The target is the ATP synthase epsilon chain of Mycobacterium tuberculosis.

Target sequence: AELNVEIVAVDRNIWSGTAKFLFTRTTVGEIGILPRHIPLVAQLVDDAMVRVEREGEKDLRIAVDGGFLSVTEEGVSILAESAEFESEIDEAAAKQDSESDDPRIAARGRARLRAVGAID

Starting minibinder sequence: SKAAQARAIAKTLKIRRVAQRLVKNARDEWENAQKDGSVSKEDVEDAKKLLQKAERLLKKIEDDLQGQEDAYNS

Folding the sequences together gives this model.
Amino acid sequence: AELNVEIVAVDRNIWSGTAKFLFTRTTVGEIGILPRHIPLVAQLVDDAMVRVEREGEKDLRIAVDGGFLSVTEEGVSILAESAEFESEIDEAAAKQDSESDDPRIAARGRARLRAVGAID
Amino acid sequence: SKAAQARAIAKTLKIRRVAQRLVKNARDEWENAQKDGSVSKEDVEDAKKLLQKAERLLKKIEDDLQGQEDAYNS
């Protein structure tokens, strides 16, 4: 079975396709979405990273700001204020941000570090 | 160009469709929570806040779309 996935930001389409599994962290906990998952709507944490696992492909890792997760019978959708693929991330800048005294900047830094695999 | 503008509008329409479905699902969850006597008042309020945040993102998308359509039709 396959999971239909749509990930969009306010200003651009990020990725659409099929996956085996989607994993992220919501304000009420970590969640993994398999095909036929029960319906839900949740808000992602401010330092969220979305991981999309695909058959025979490298995992997609996406840093997400201001995100929402919606699961239906048809699949899973994520809507975010902004989002960046692992490949778009400057790891040095993300590390500097993660050490910021500003909690919003620090959270964005952590999300970007999680996307590039520098932290868990 | 008109072709580039049309492609941008088509992309924003897709984004809006995703946002509209998410907002509908969030609204349905809030409405169901209001009717379910086992759901705490705090949880009903959290569902409402989530819906309001999602509605703000949809509004941003709709404003962007309106601007694109105005420019295309000018």
């Amino acid at each position: 079975a396959e999971l239909n996935v749509e990930i969009v930001a306010v200003d651009r389409n990020i990725w659409s396709g099929t996956a085996k599994f989607l994993f992220t962290r919501t304000t009420v906990g970590e969640i993994g979405i398999l095909p036929r998952h029960i319906p839900l709507v949740a808000q992602l944490v401010d330092d969220a990273m979305v991981r999309v696992e695909r058959e025979g492909e490298k995992d997609l890792r996406i840093a997400v700001d201001g995100g929402f997760l919606s699961v239906t019978e048809e699949g899973v959708s994520i809507l975010a204020e902004s989002a960046e693929f692992e490949s778009e991330i400057d790891e040095a800048a993300a590390k500097q941000d993660s050490e910021s005294d500003d909690p919003r900047i620090a959270a964005r830094g952590r999300a970007r570090l999680r996307a590039v695999g520098a932290i868990d | 160009s008109k072709a580039a503008q049309a492609r941008a509008i088509a992309k924003t329409l897709k984004i809006r469709r995703v946002a509209q479905r998410l907002v509908k699902n969030a609204r349905d969850e809030w409405e169901n929570a209001q009717k379910d006597g086992s759901v705490s008042k705090e949880d009903v309020e959290d569902a409402k806040k989530l819906l309001q945040k999602a509605e703000r993102l949809l509004k941003k998308i709709e404003d962007d779309l309106q601007g694109q359509e105005d420019a295309y039709n000018s």

All structures and effects on binding described here are computational predictions, not laboratory measurements.

The first variant, L22M in the binder's first helix, ranks about level with the starting sequence. Leu22 rests against target Phe68 and Ser70, and the longer methionine also reaches target Leu69, Ser77, Ile78 and Leu79. However, binder Ile15, Ala19 and Glu29 lose contacts, which may offset the extra packing. Leucine stays in the parent sequence, the best design so far and the basis for the next variant.

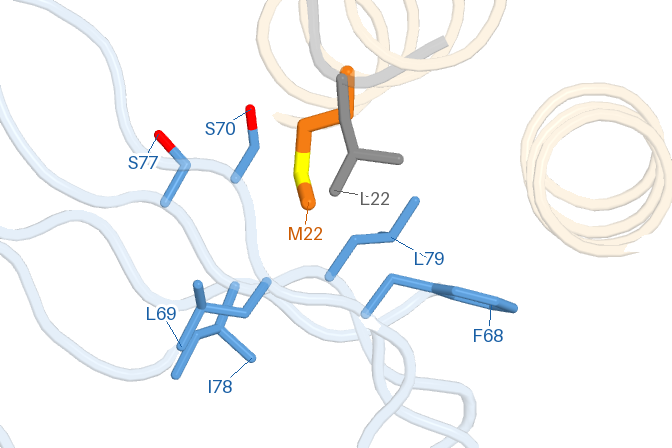
L22M is shown near target Phe68, Ser70 and Leu79, with the old side chain gray, the new one orange and target residues blue. These views use one predicted model apiece and draw its polar contacts as dashes; some don't hold up in repeat predictions, and the text doesn't count them.

E29N, further along the same helix, ranks better than the parent sequence. Glu29 touches target Val41 and hydrogen-bonds to its backbone, whereas Asn29 keeps only the packing. One turn away, binder Asn25 gains hydrogen bonds to the backbones of target Leu40 and Val71. The shorter, neutral side chain may let its neighbor settle against the target's strands. E29N is carried forward.

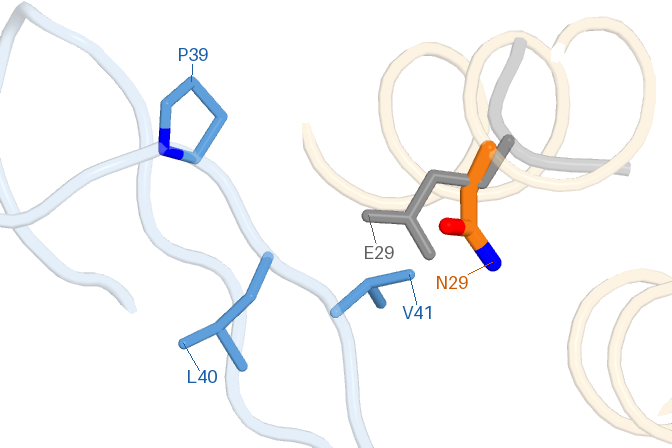
E29N is shown beside target Pro39, Leu40 and Val41.

With K14F, also in the first helix, the ranking is essentially unchanged. Lys14 lies against target Asn13, and phenylalanine adds target Val8 to that contact. The extra hydrophobic packing brings no evident benefit, and the substitution is set aside.

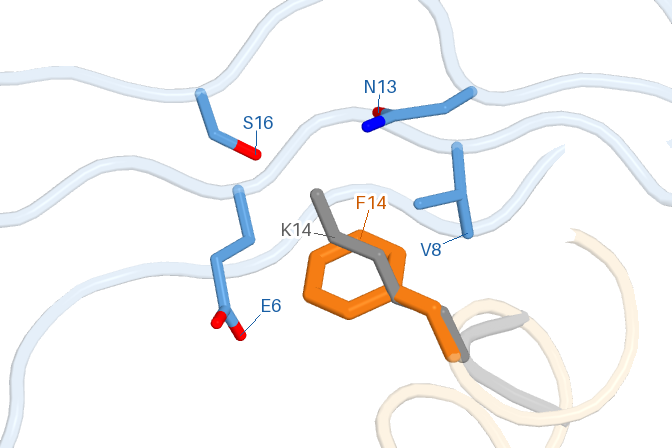
K14F is shown with target Glu6, Val8, Asn13 and Ser16.

The K11E variant scores above the parent sequence. Lys11, early in the first helix, only grazes target Asn13. Glu11 hydrogen-bonds to the backbone of that residue and also bonds to it through its own backbone. Because a carboxylate can accept hydrogen bonds that lysine's ammonium group cannot, it plausibly anchors this end of the helix. K11E joins the parent sequence.

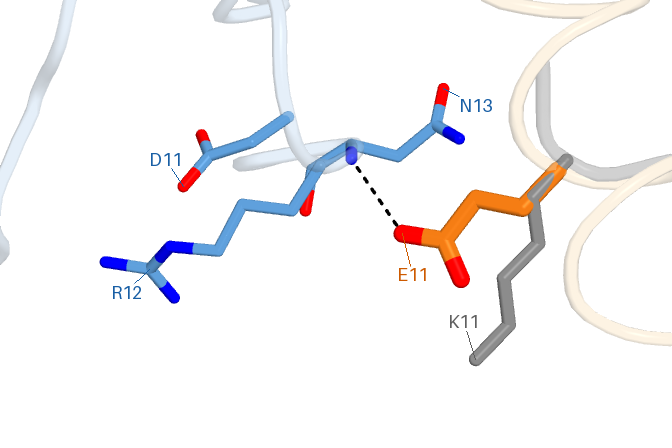
K11E is shown next to target Asp11, Arg12 and Asn13.

Combining L22M, N25Q and D64R leaves the ranking about where it was. Met22 again spreads across the target's strands, and in the second helix Arg64 meets target Asp11, where Asp64 scarcely reached target Val10. Gln25 keeps the hydrogen bond to target Ser70 but loses those to the backbones of target Leu40 and Val71. Gains and losses may cancel, and the variant is not adopted.

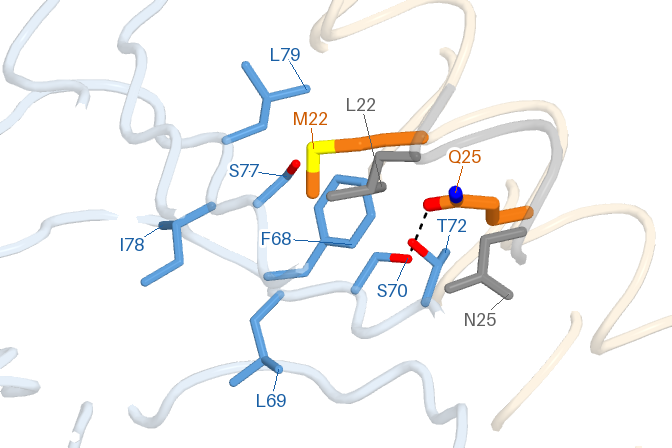
L22M and N25Q are shown among target residues including Phe68, Ser70, Thr72 and Leu79.

K14F, L22M and N25Q together score below the parent sequence. Phe14 reaches target Val8, Met22 broadens its packing, and this time Gln25 preserves the backbone hydrogen bonds, although it leaves target Thr72. Elsewhere, binder Val18 parts from target Glu6, binder Ala19 parts from target Leu79, and the backbone of binder Glu11 loses its bond to target Asn13. Similar losses occur in variants that hold their rank, so the contacts do not clearly explain the decline. None of the substitutions is kept.

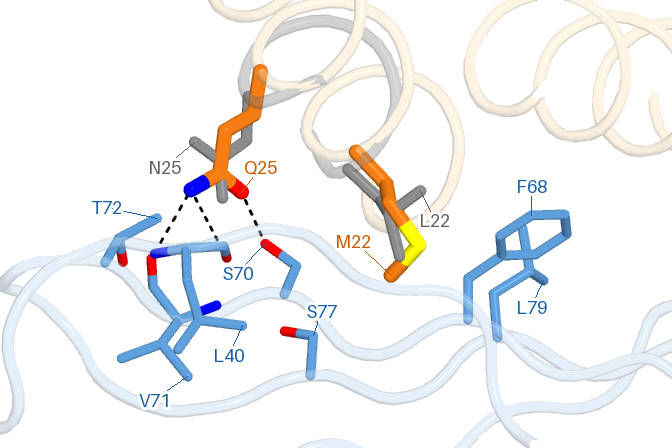
N25Q and L22M are shown with target residues including Leu40, Phe68, Ser70 and Val71.

I15Y, in the first helix, ranks far worse. Ile15 fits against target Val8, Val10 and Arg12. Tyrosine retains these contacts and adds hydrogen bonds to target Arg12 and Asn13, but binder Glu11 loses its hydrogen bonds to target Asn13. The bulky phenol may displace that anchor, illustrating how one residue can gain contacts at its neighbor's expense. Ile15 is retained.

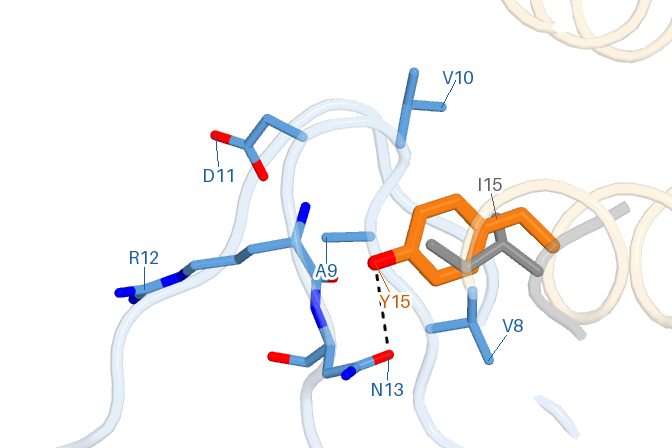
I15Y is shown along the target segment from Val8 to Asn13.

On its own, D64R scores on a par with the parent sequence. Arginine trades a marginal contact with target Val10 for packing against target Asp11, and binder Lys60 forms a salt bridge with target Glu81. A positive charge should suit the acidic loop residue, yet no net benefit appears, perhaps because binder Ile15 loses contact with target Val10. The parent sequence stands.

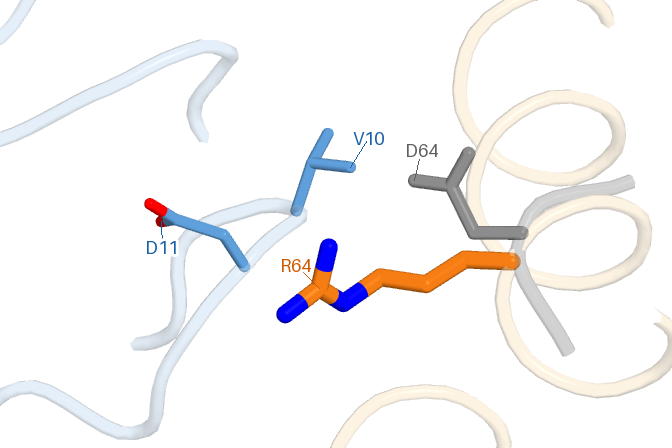
D64R is shown near target Val10 and Asp11.

A variant carrying I15R, L22F and A54L ranks worse. Arg15 adds hydrogen bonds to target Asn13 and the backbone of target Val10, and Phe22 covers more of the strands than leucine does. In the second helix, Leu54 presses on target Phe68, which alanine hardly touched. Meanwhile, binder Glu11 and Asn25 lose their bonds to the backbones of target Asn13 and Leu40, respectively. The added bulk may disturb these polar anchors, though no single substitution can be blamed. The variant is dropped.

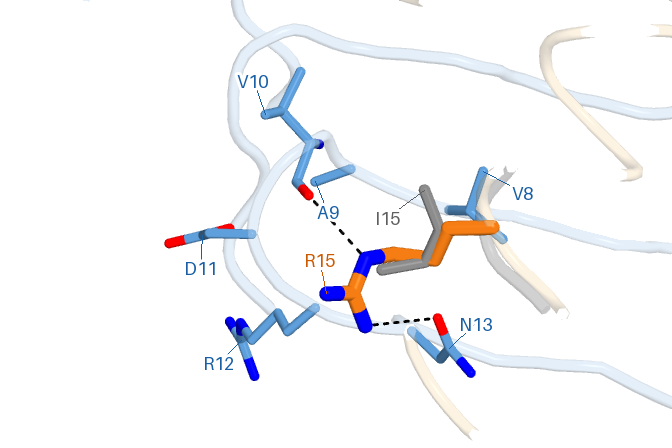
I15R is shown beside the target stretch from Val8 to Asn13.

The combination of K14F, R21K and D64R scores slightly above the parent sequence. Phe14 lies against target Val8 and Asn13, Lys21 in the first helix maintains arginine's salt bridge to target Glu6, and Arg64 meets target Asp11. Binder Lys60 pairs with target Glu81, while binder Glu11 gains packing on target Arg12 but gives up the hydrogen bond made by its own backbone. K14F and D64R were each neutral alone, and R21K is never tested separately, so the source of the small gain is uncertain. All three are carried forward.

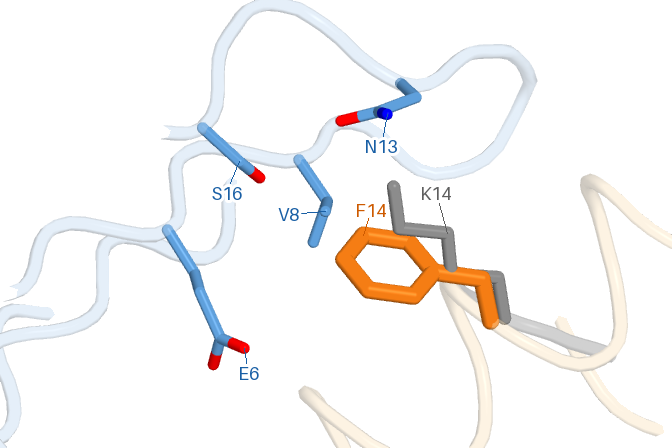
K14F is shown amid target Glu6, Val8, Asn13 and Ser16.

L57H, in the second helix, ranks about the same as this new parent sequence. Leu57 sits on target Phe68, Leu79, Ala80 and Glu81. Histidine preserves that footprint, adds target Val10 and hydrogen-bonds to the backbone of target Gly66. The new bond may just repay the cost of burying a polar ring. Leu57 stays.

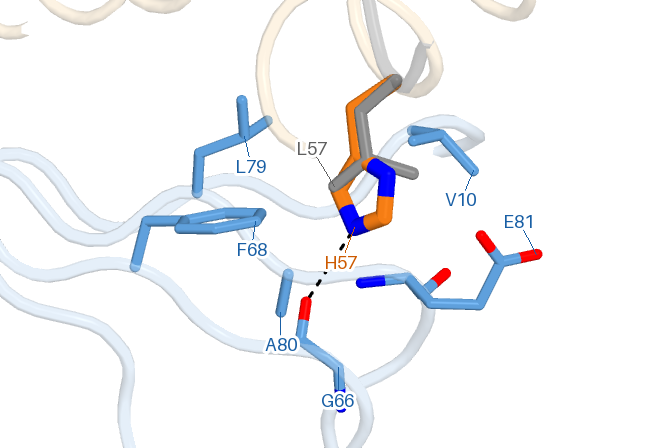
L57H is shown with target Val10, Gly66, Phe68 and Leu79 through Glu81.

F14H makes no appreciable difference to the ranking. Histidine exchanges packing on target Val8 and Asn13 for a hydrogen bond to target Glu6, which in turn loses its contacts with binder Val18 and Lys21. This appears to be an even trade, and Phe14 remains.

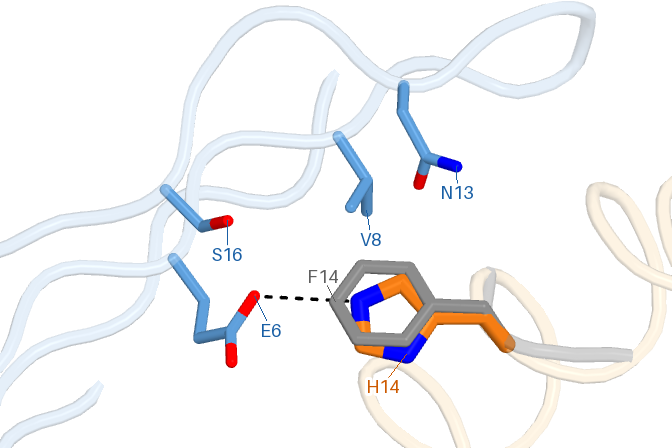
F14H is shown near target Glu6, Val8, Asn13 and Ser16.

At the same position, F14E also scores level with the parent sequence. Glutamate gives up the ring's packing and places a negative charge near target Glu6. Binder Arg17 forms a salt bridge with that target residue, possibly easing the repulsion. Position 14 thus seems tolerant of very different chemistry, and the parent sequence is unchanged.

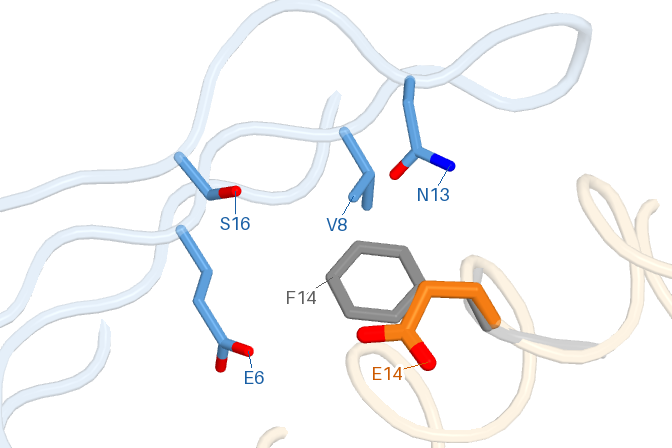
F14E is shown alongside target Glu6, Val8, Asn13 and Ser16.

The L57N variant scores far below the parent sequence. Asparagine keeps only the contact with target Leu79, losing target Phe68, Ala80 and Glu81, and binder Glu11 and Phe14 also lose packing. Since histidine is tolerated here, polarity alone is an unlikely cause. More probably, asparagine offers too little surface to cover this largely hydrophobic patch. Leucine is kept.

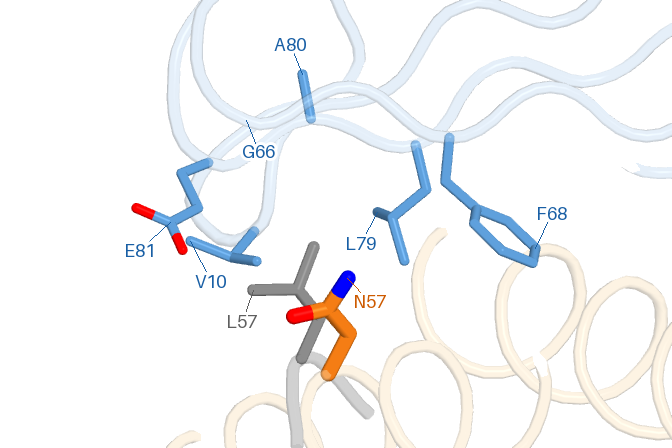
L57N is shown with target Val10, Gly66, Phe68 and Leu79 through Glu81.

Together, V18I, L22M and A54I rank alongside the parent sequence. In the first helix, Ile18 touches target Glu6 and Val8 just as valine does, and Met22 extends to target Ser77 and Ile78. Ile54 makes fuller contact with target Phe68. However, binder Ala19 leaves target Leu79, and binder Lys21 loses its salt bridge. Larger hydrophobic side chains seem merely to redistribute the contacts, and none is adopted.

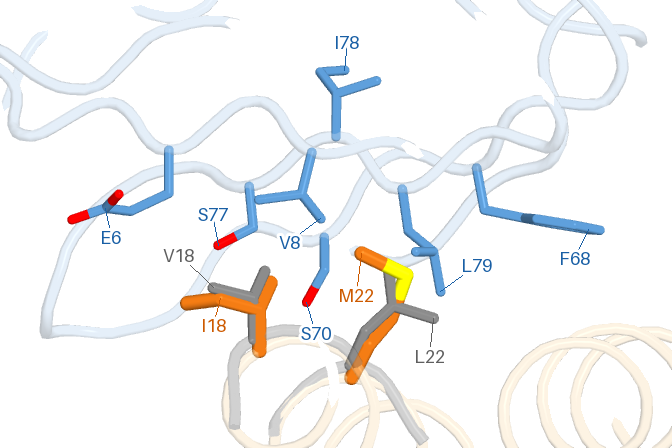
L22M and V18I are shown with target residues including Glu6, Val8, Phe68 and Leu79.

The best design overall carries K11E, K14F, R21K, E29N and D64R. It ranks far better than the starting sequence, and its interface is predicted with confidence.

Final sequence: SKAAQARAIAETLFIRRVAQKLVKNARDNWENAQKDGSVSKEDVEDAKKLLQKAERLLKKIEDRLQGQEDAYNS

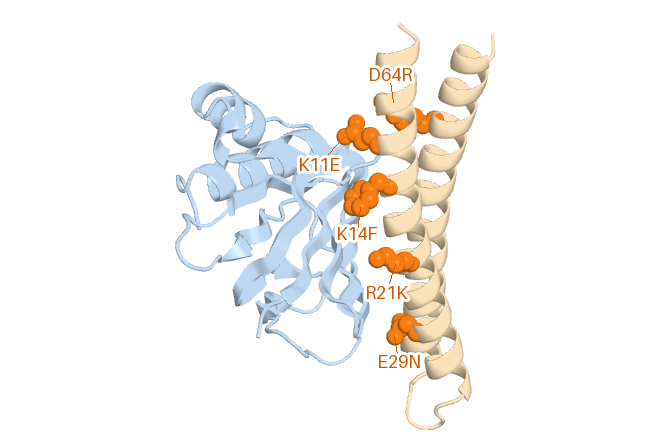
The final complex is shown with the target pale blue, the binder pale orange and the side chains that differ from the start as orange spheres.

Against this target, the predictions favor a hydrophobic center flanked by polar anchors. Binder Leu22, Leu50 and Leu57 cover the strand surface around target Phe68. Position 57 needs a side chain that fills its patch, as leucine or histidine does, while position 15 does best with isoleucine, the most compact residue tried there, against target Val8 and Arg12. The favored anchors are glutamate at binder position 11, bonding to the backbone of target Asn13, and asparagine at 25, bonding to target Ser70 and the backbones of target Leu40 and Val71, apparently helped by asparagine at 29. Basic residues at binder positions 21, 60 and 64 face target Glu6, Glu81 and Asp11, although Arg64 alone brings no gain, and position 14 accepts varied side chains.

The predictions disfavor asparagine at binder position 57 and tyrosine, or possibly other long side chains, at 15. Extra bulk at 18, 22 and 54 shows no advantage in the variants tried, which suggests that added contacts are worth little when they displace existing ones.